# A minibinder for a Pectinatus cobalt/nickel transport ATP-binding protein

The starting design was a 64-residue helical minibinder, set against a largely helical surface of the cobalt/nickel transport system ATP-binding protein from Pectinatus. All structures and binding effects described here came from computational prediction, not laboratory measurement.

Target sequence: MVPLIELSHVEYGYDGVIALQDISFKINTGELILLVGPNGCGKSTLFKLLNGLIFPSKGKYIFDEQEITPQLLKNNSEAKKFHKRIGYVFQNPDAQLFNPTVYDEIAFGPRQLQFSEAAVNERVESLLDFLQIENLRDRAPYHLSGGEKKKVSIAAVLALNPDILMMDEPLNGLDEKARIWIENFITDFSSAGKTMLIASHEKELLARQHIKMLKFNEKHQLVL

Starting binder: MKTDATKEEVIEMLQFPFGAGPFYDLAQELKKEAKTGDEALEIIKEKWGKKLASKLLAILEAER

Modelled complex:
Amino acid sequence: MVPLIELSHVEYGYDGVIALQDISFKINTGELILLVGPNGCGKSTLFKLLNGLIFPSKGKYIFDEQEITPQLLKNNSEAKKFHKRIGYVFQNPDAQLFNPTVYDEIAFGPRQLQFSEAAVNERVESLLDFLQIENLRDRAPYHLSGGEKKKVSIAAVLALNPDILMMDEPLNGLDEKARIWIENFITDFSSAGKTMLIASHEKELLARQHIKMLKFNEKHQLVL
Amino acid sequence: MKTDATKEEVIEMLQFPFGAGPFYDLAQELKKEAKTGDEALEIIKEKWGKKLASKLLAILEAER
Repeated sequence: MVPLIELSHVEYGYDGVIALQDISFKINTGELILLVGPNGCGKSTLFKLLNGLIFPSKGKYIFDEQEITPQLLKNNSEAKKFHKRIGYVFQNPDAQLFNPTVYDEIAFGPRQLQFSEAAVNERVESLLDFLQIENLRDRAPYHLSGGEKKKVSIAAVLALNPDILMMDEPLNGLDEKARIWIENFITDFSSAGKTMLIASHEKELLARQHIKMLKFNEKHQLVL
Repeated sequence: MKTDATKEEVIEMLQFPFGAGPFYDLAQELKKEAKTGDEALEIIKEKWGKKLASKLLAILEAER
């Protein structure tokens, strides 16, 4: 089986301070993987690296049999092909939501990647229906609850149909109803054979049977 | 708009919350046109409005 993502002995640092130390792992298509570790251990740095925003100082990052390097991503066509394959849901949805309406938030990504308006509309309508948020369609994001903002953020990321969905602490700061919704979404998305990497310490996720975990320690290393 | 962040830090924070793809073209423009973080935020404000620029500034301030 060829992994979707492979890191081999990856190291990265900020201004001489190590943030990732000798990181090696694989993610296969269809896997649900939980990323666990203390605050400041390197989870955010790992997400940035996987999204192609920073690059290993040592080791290799391979995405779908292609090494991800600064040289590769200087090519506009290659960069756009790569970036649309990875979806990242930021912990604080207020950081992501800036458009006039929910429809516009979901339409933003496909429009920026120059999908036809017919394709944009079909994609947005499908996601509004799938996530059961059609009633929010014309609402301004600032009128949404925290749970509603999270649903819209997920929809906006899914609009590009990424090969892997990454979520940073998706349950944090949400009420019980919204937390249940997110847990059900994760289960349904995983059951559909989708690939996910989720950073969370929530016991509900940690207690899932057969969940694969990547554990960071305080030394910015994986403990497998 | 004023920030202690470099233009590189502004560009990274533009792309991280929203995905690198949707903002790839803007990121390339900022690399070419802006010399400072302040200039990068002003170009973002001009092209995409103050709401986006203010959200990015708030994230940058929280990170520092």

The binder's first helix lay across the target from K48 and L53 to F90 and F98. The following loop reached the target's H83 and F108, and the second helix began beside its K80. The third helix met the target's F108 and Q112, while the fourth ran along its D94 to F98 stretch.

## D25A

The binder's D25, in the second helix, formed a salt bridge with the target's K80. When alanine replaced it, predicted affinity fell below that of the starting design. The mutant could not be placed reliably, but losing the charge pair was a likely cause.

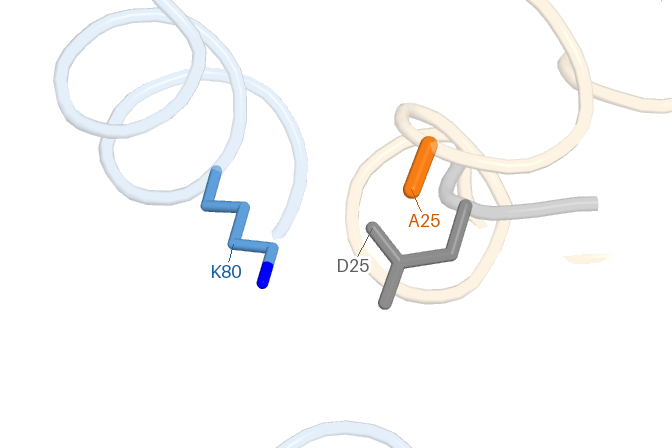
D25A beside the target's K80, with the old side chain gray, the new one orange and target residues blue. Throughout, dashed lines are the polar contacts of just the one model drawn; some don't hold up in repeat predictions, and the text doesn't count them.

## K55E

In the binder's fourth helix, K55 hydrogen-bonded to the target's backbone at D94 and L97 and lay against L97 and F98. With K55E, modelled binding weakened, and the pose was uncertain. Glutamate cannot donate hydrogen bonds to backbone carbonyls, and the target's D94 may also have repelled it.

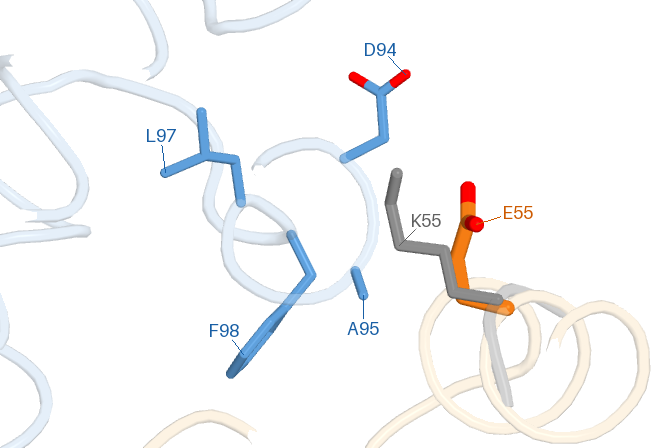
K55E with the target's D94, A95, L97 and F98.

## D25L

This mutation put leucine in place of the binder aspartate paired with the target's K80. Its predicted effect was to weaken binding. No dependable complex emerged, suggesting that hydrophobic bulk could not substitute for the charge.

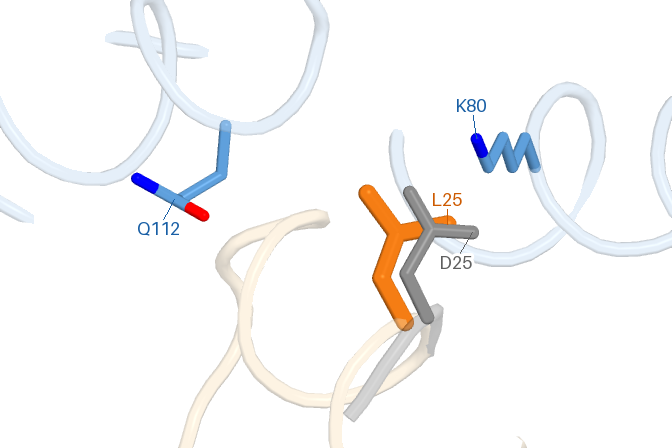
D25L laid onto the earlier design's pose, with the target's K80 and Q112.

## L52I

The binder's L52, in the fourth helix, rested against the target's F98. With isoleucine there, recognition of the target was expected to deteriorate. The placement was unreliable, though branching nearer the backbone may have spoiled the fit or the helix.

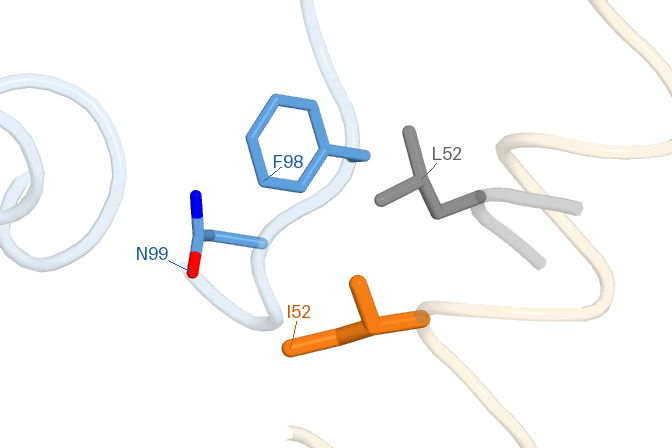
L52I near the target's F98 and N99.

## A20L

A20, in the binder's loop, touched the target's H83. When leucine went in, computed affinity fell. Without a trustworthy pose, crowding by the larger side chain remained only a plausible explanation.

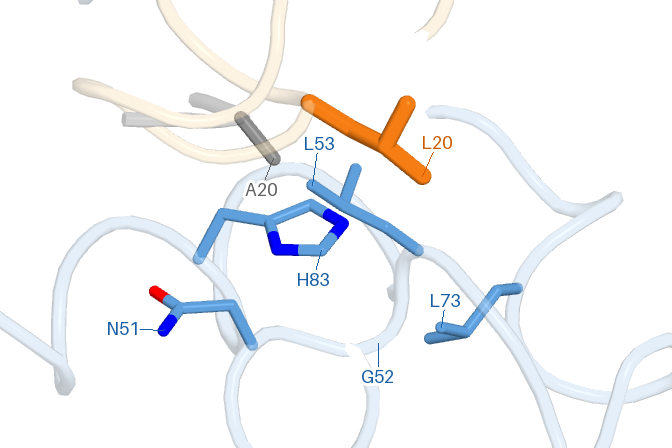
A20L among the target's N51, G52, L53, L73 and H83.

## F18E

The binder's F18, in the first helix, contacted the target's A95, Q96 and F98. With F18E, predicted binding weakened, and the binder had no clear position. Glutamate probably cost it aromatic packing while bringing charge to a largely nonpolar contact.

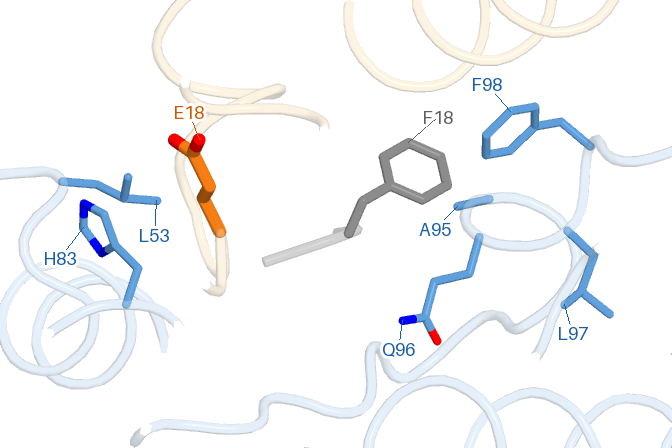
F18E laid onto the earlier design's pose, with target residues including A95, Q96 and F98.

## F23Y

The binder's loop residue F23 lay against the target's F98 and F108. What tyrosine did to modelled binding was weaken it. The resulting pose was doubtful, but these rings may have offered neither room nor a partner for the added hydroxyl.

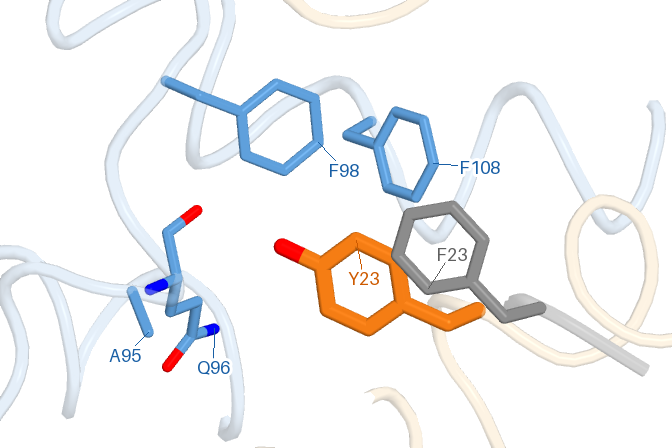
F23Y with the target's A95, Q96, F98 and F108.

## D25S

Here serine replaced the binder's D25, the partner of the target's K80. Recognition was predicted to deteriorate, and no convincing arrangement was found. Small, hydrophobic and polar replacements had all fared worse, pointing to aspartate's negative charge as the useful feature.

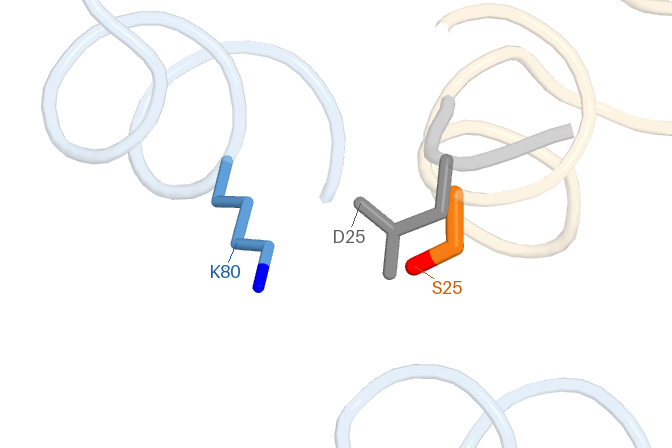
D25S beside the target's K80.

## F16E

F16, in the binder's first helix, nestled among the target's F47, K48, L53, Y88 and F90. When glutamate took its place, predicted affinity dropped. The complex could not be modelled with confidence, but a carboxylate probably suited this hydrophobic pocket poorly, even with K48 nearby.

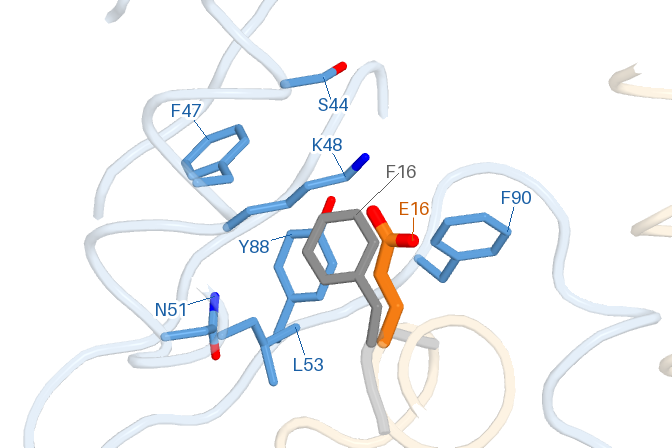
F16E among target residues including F47, K48, L53, Y88 and F90.

## W48K

The binder's W48, in the third helix, leaned on the target's F108 and Q112. With W48K, computed binding weakened and the pose became uncertain. A flexible, charged chain presumably could not reproduce the ring's packing. The starting design was still the running best.

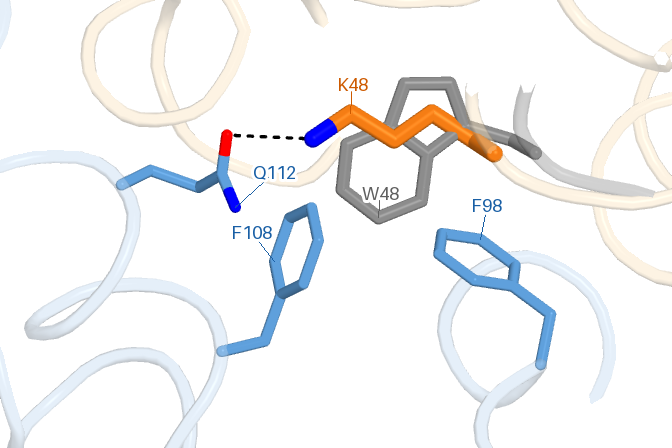
W48K near the target's F98, F108 and Q112.

## W48Y

Tyrosine replaced the same binder tryptophan facing the target's F108 and Q112. Its predicted effect was to strengthen binding greatly, making this mutant the running best.

Y48 kept both contacts and added a hydrogen bond to Q112. Elsewhere, the binder's P22 backbone bonded to Q112, and its Y24 to the target's K74 backbone. Tyrosine apparently preserved the aromatic packing that lysine lacked while engaging the glutamine, and its smaller ring may have let the loop settle.

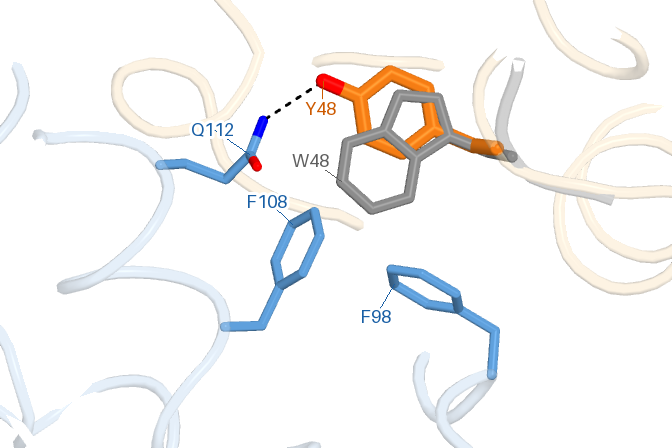
W48Y near the target's F98, F108 and Q112.

## F23W

On the W48Y background, tryptophan replaced the binder's F23, which touched the target's F98 and F108. Recognition was expected to deteriorate sharply relative to the running best.

W23 still reached both rings, but the binder lost its P17 backbone hydrogen bond to the target's Q96, its Y48 packing against Q112 and its K51 contact with F98. The larger ring probably pushed neighbouring contacts apart. Together with F23Y, this suggested a site closely fitted to phenylalanine.

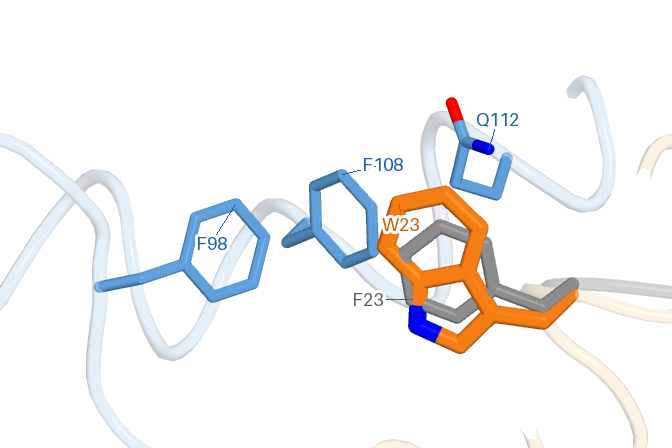
F23W with the target's F98, F108 and Q112.

## Q15H

The binder's Q15, in the first helix, lay against the target's L53. When histidine was introduced, predicted affinity fell far below that of the running best. No reliable pose resulted, and the modest original contact did not explain so large a loss.

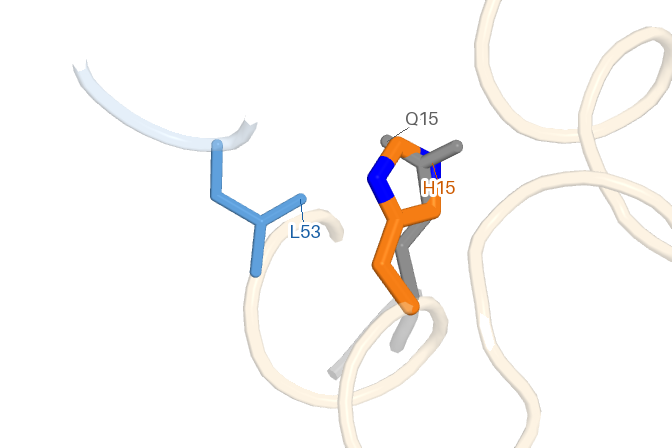
Q15H beside the target's L53.

## G21A

G21, in the binder's loop, only grazed the target's H83 and L113. With G21A, modelled binding improved, and the mutation joined W48Y in the running best.

A21 made firmer contact with H83, although the binder's Y24 lost its hydrogen bond to the target's K74 backbone. The methyl group probably filled a small gap and may have stiffened the loop.

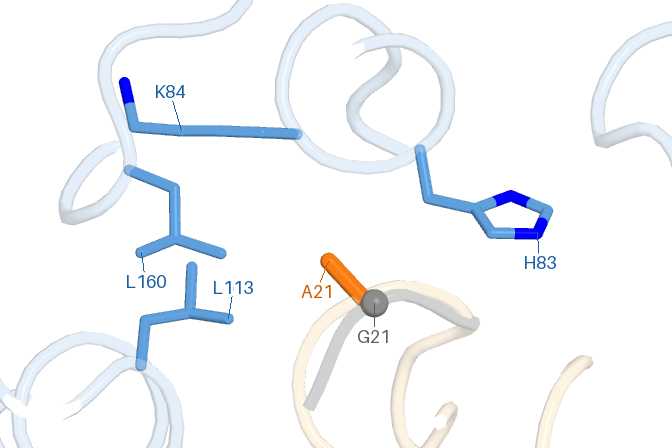
G21A among the target's H83, K84, L113 and L160.

## L52S

Serine replaced the binder's L52, which sat against the target's F98. What this did to predicted binding was weaken it severely, and the running best stood. The binder could not be positioned with confidence. Serine removes most of the nonpolar surface, and since isoleucine had also fared worse, both leucine's shape and its hydrophobicity seemed to matter.

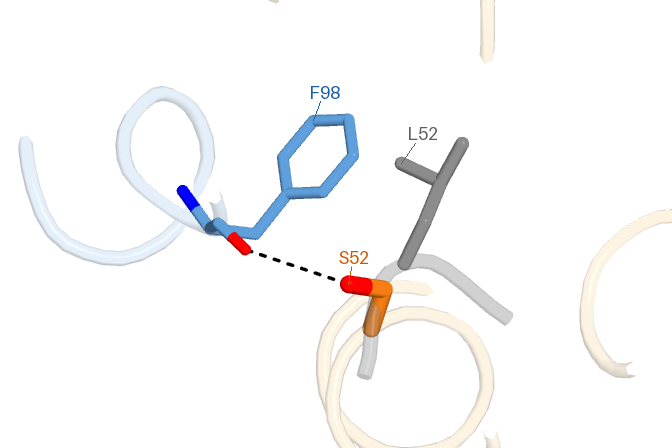
L52S beside the target's F98.

## P17A

The binder's P17, in the first helix, touched the target's F90 and hydrogen-bonded through its backbone to Q96. With alanine there, recognition was predicted to improve, and the mutant became the running best.

A17 kept both interactions, and the binder's M13 gained contact with F90. Removing proline may have relaxed the helix enough to bring the methionine in.

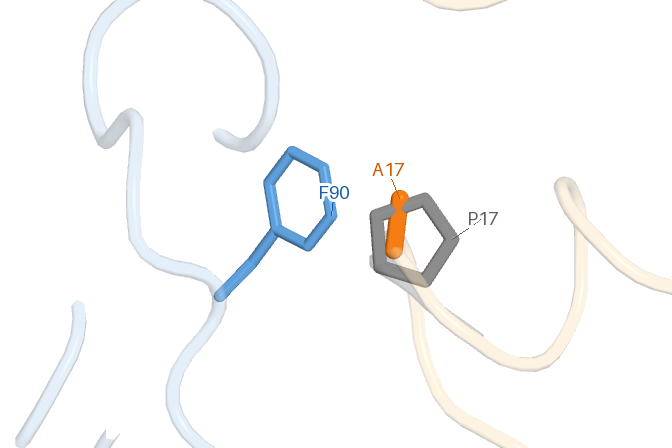
P17A beside the target's F90.

## The resulting design

The best design overall carried P17A/G21A/W48Y. It had a confidently modelled interface and was predicted to bind far better than the start.

Final binder: MKTDATKEEVIEMLQFAFGAAPFYDLAQELKKEAKTGDEALEIIKEKYGKKLASKLLAILEAER

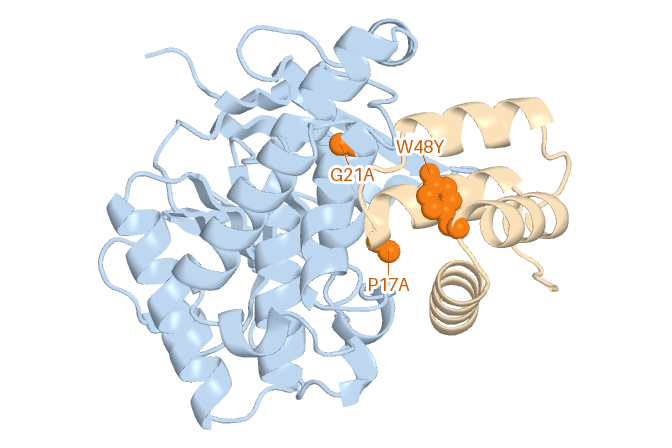
The whole final complex, with the target pale blue, the binder pale orange and the side chains that differ from the start as orange spheres.

## What this target wants

The predictions favored a hydrophobic centre of well-fitted side chains. That meant phenylalanine at binder position 16 for the pocket around the target's Y88 and F90, and phenylalanines at 18 and 23 with leucine at 52 around the target's F98. Tyrosine at binder position 48 suited the target's F108 and Q112, offering both a ring and a hydrogen bond. Alanine was preferred at binder positions 17, 20 and 21.

Around that centre, the predictions favored the binder's D25 opposite the target's K80, its K55 against the target's D94 and L97 backbone, and glutamine over histidine at its position 15.

The binder changes they argued against were charge at 16, 18 or 48, loss of charge at 25, charge reversal at 55, extra bulk at 20 or 23, and isoleucine or serine at 52. Most of these mutants lacked a reliable pose, so the computed preferences were better supported than the explanations for them.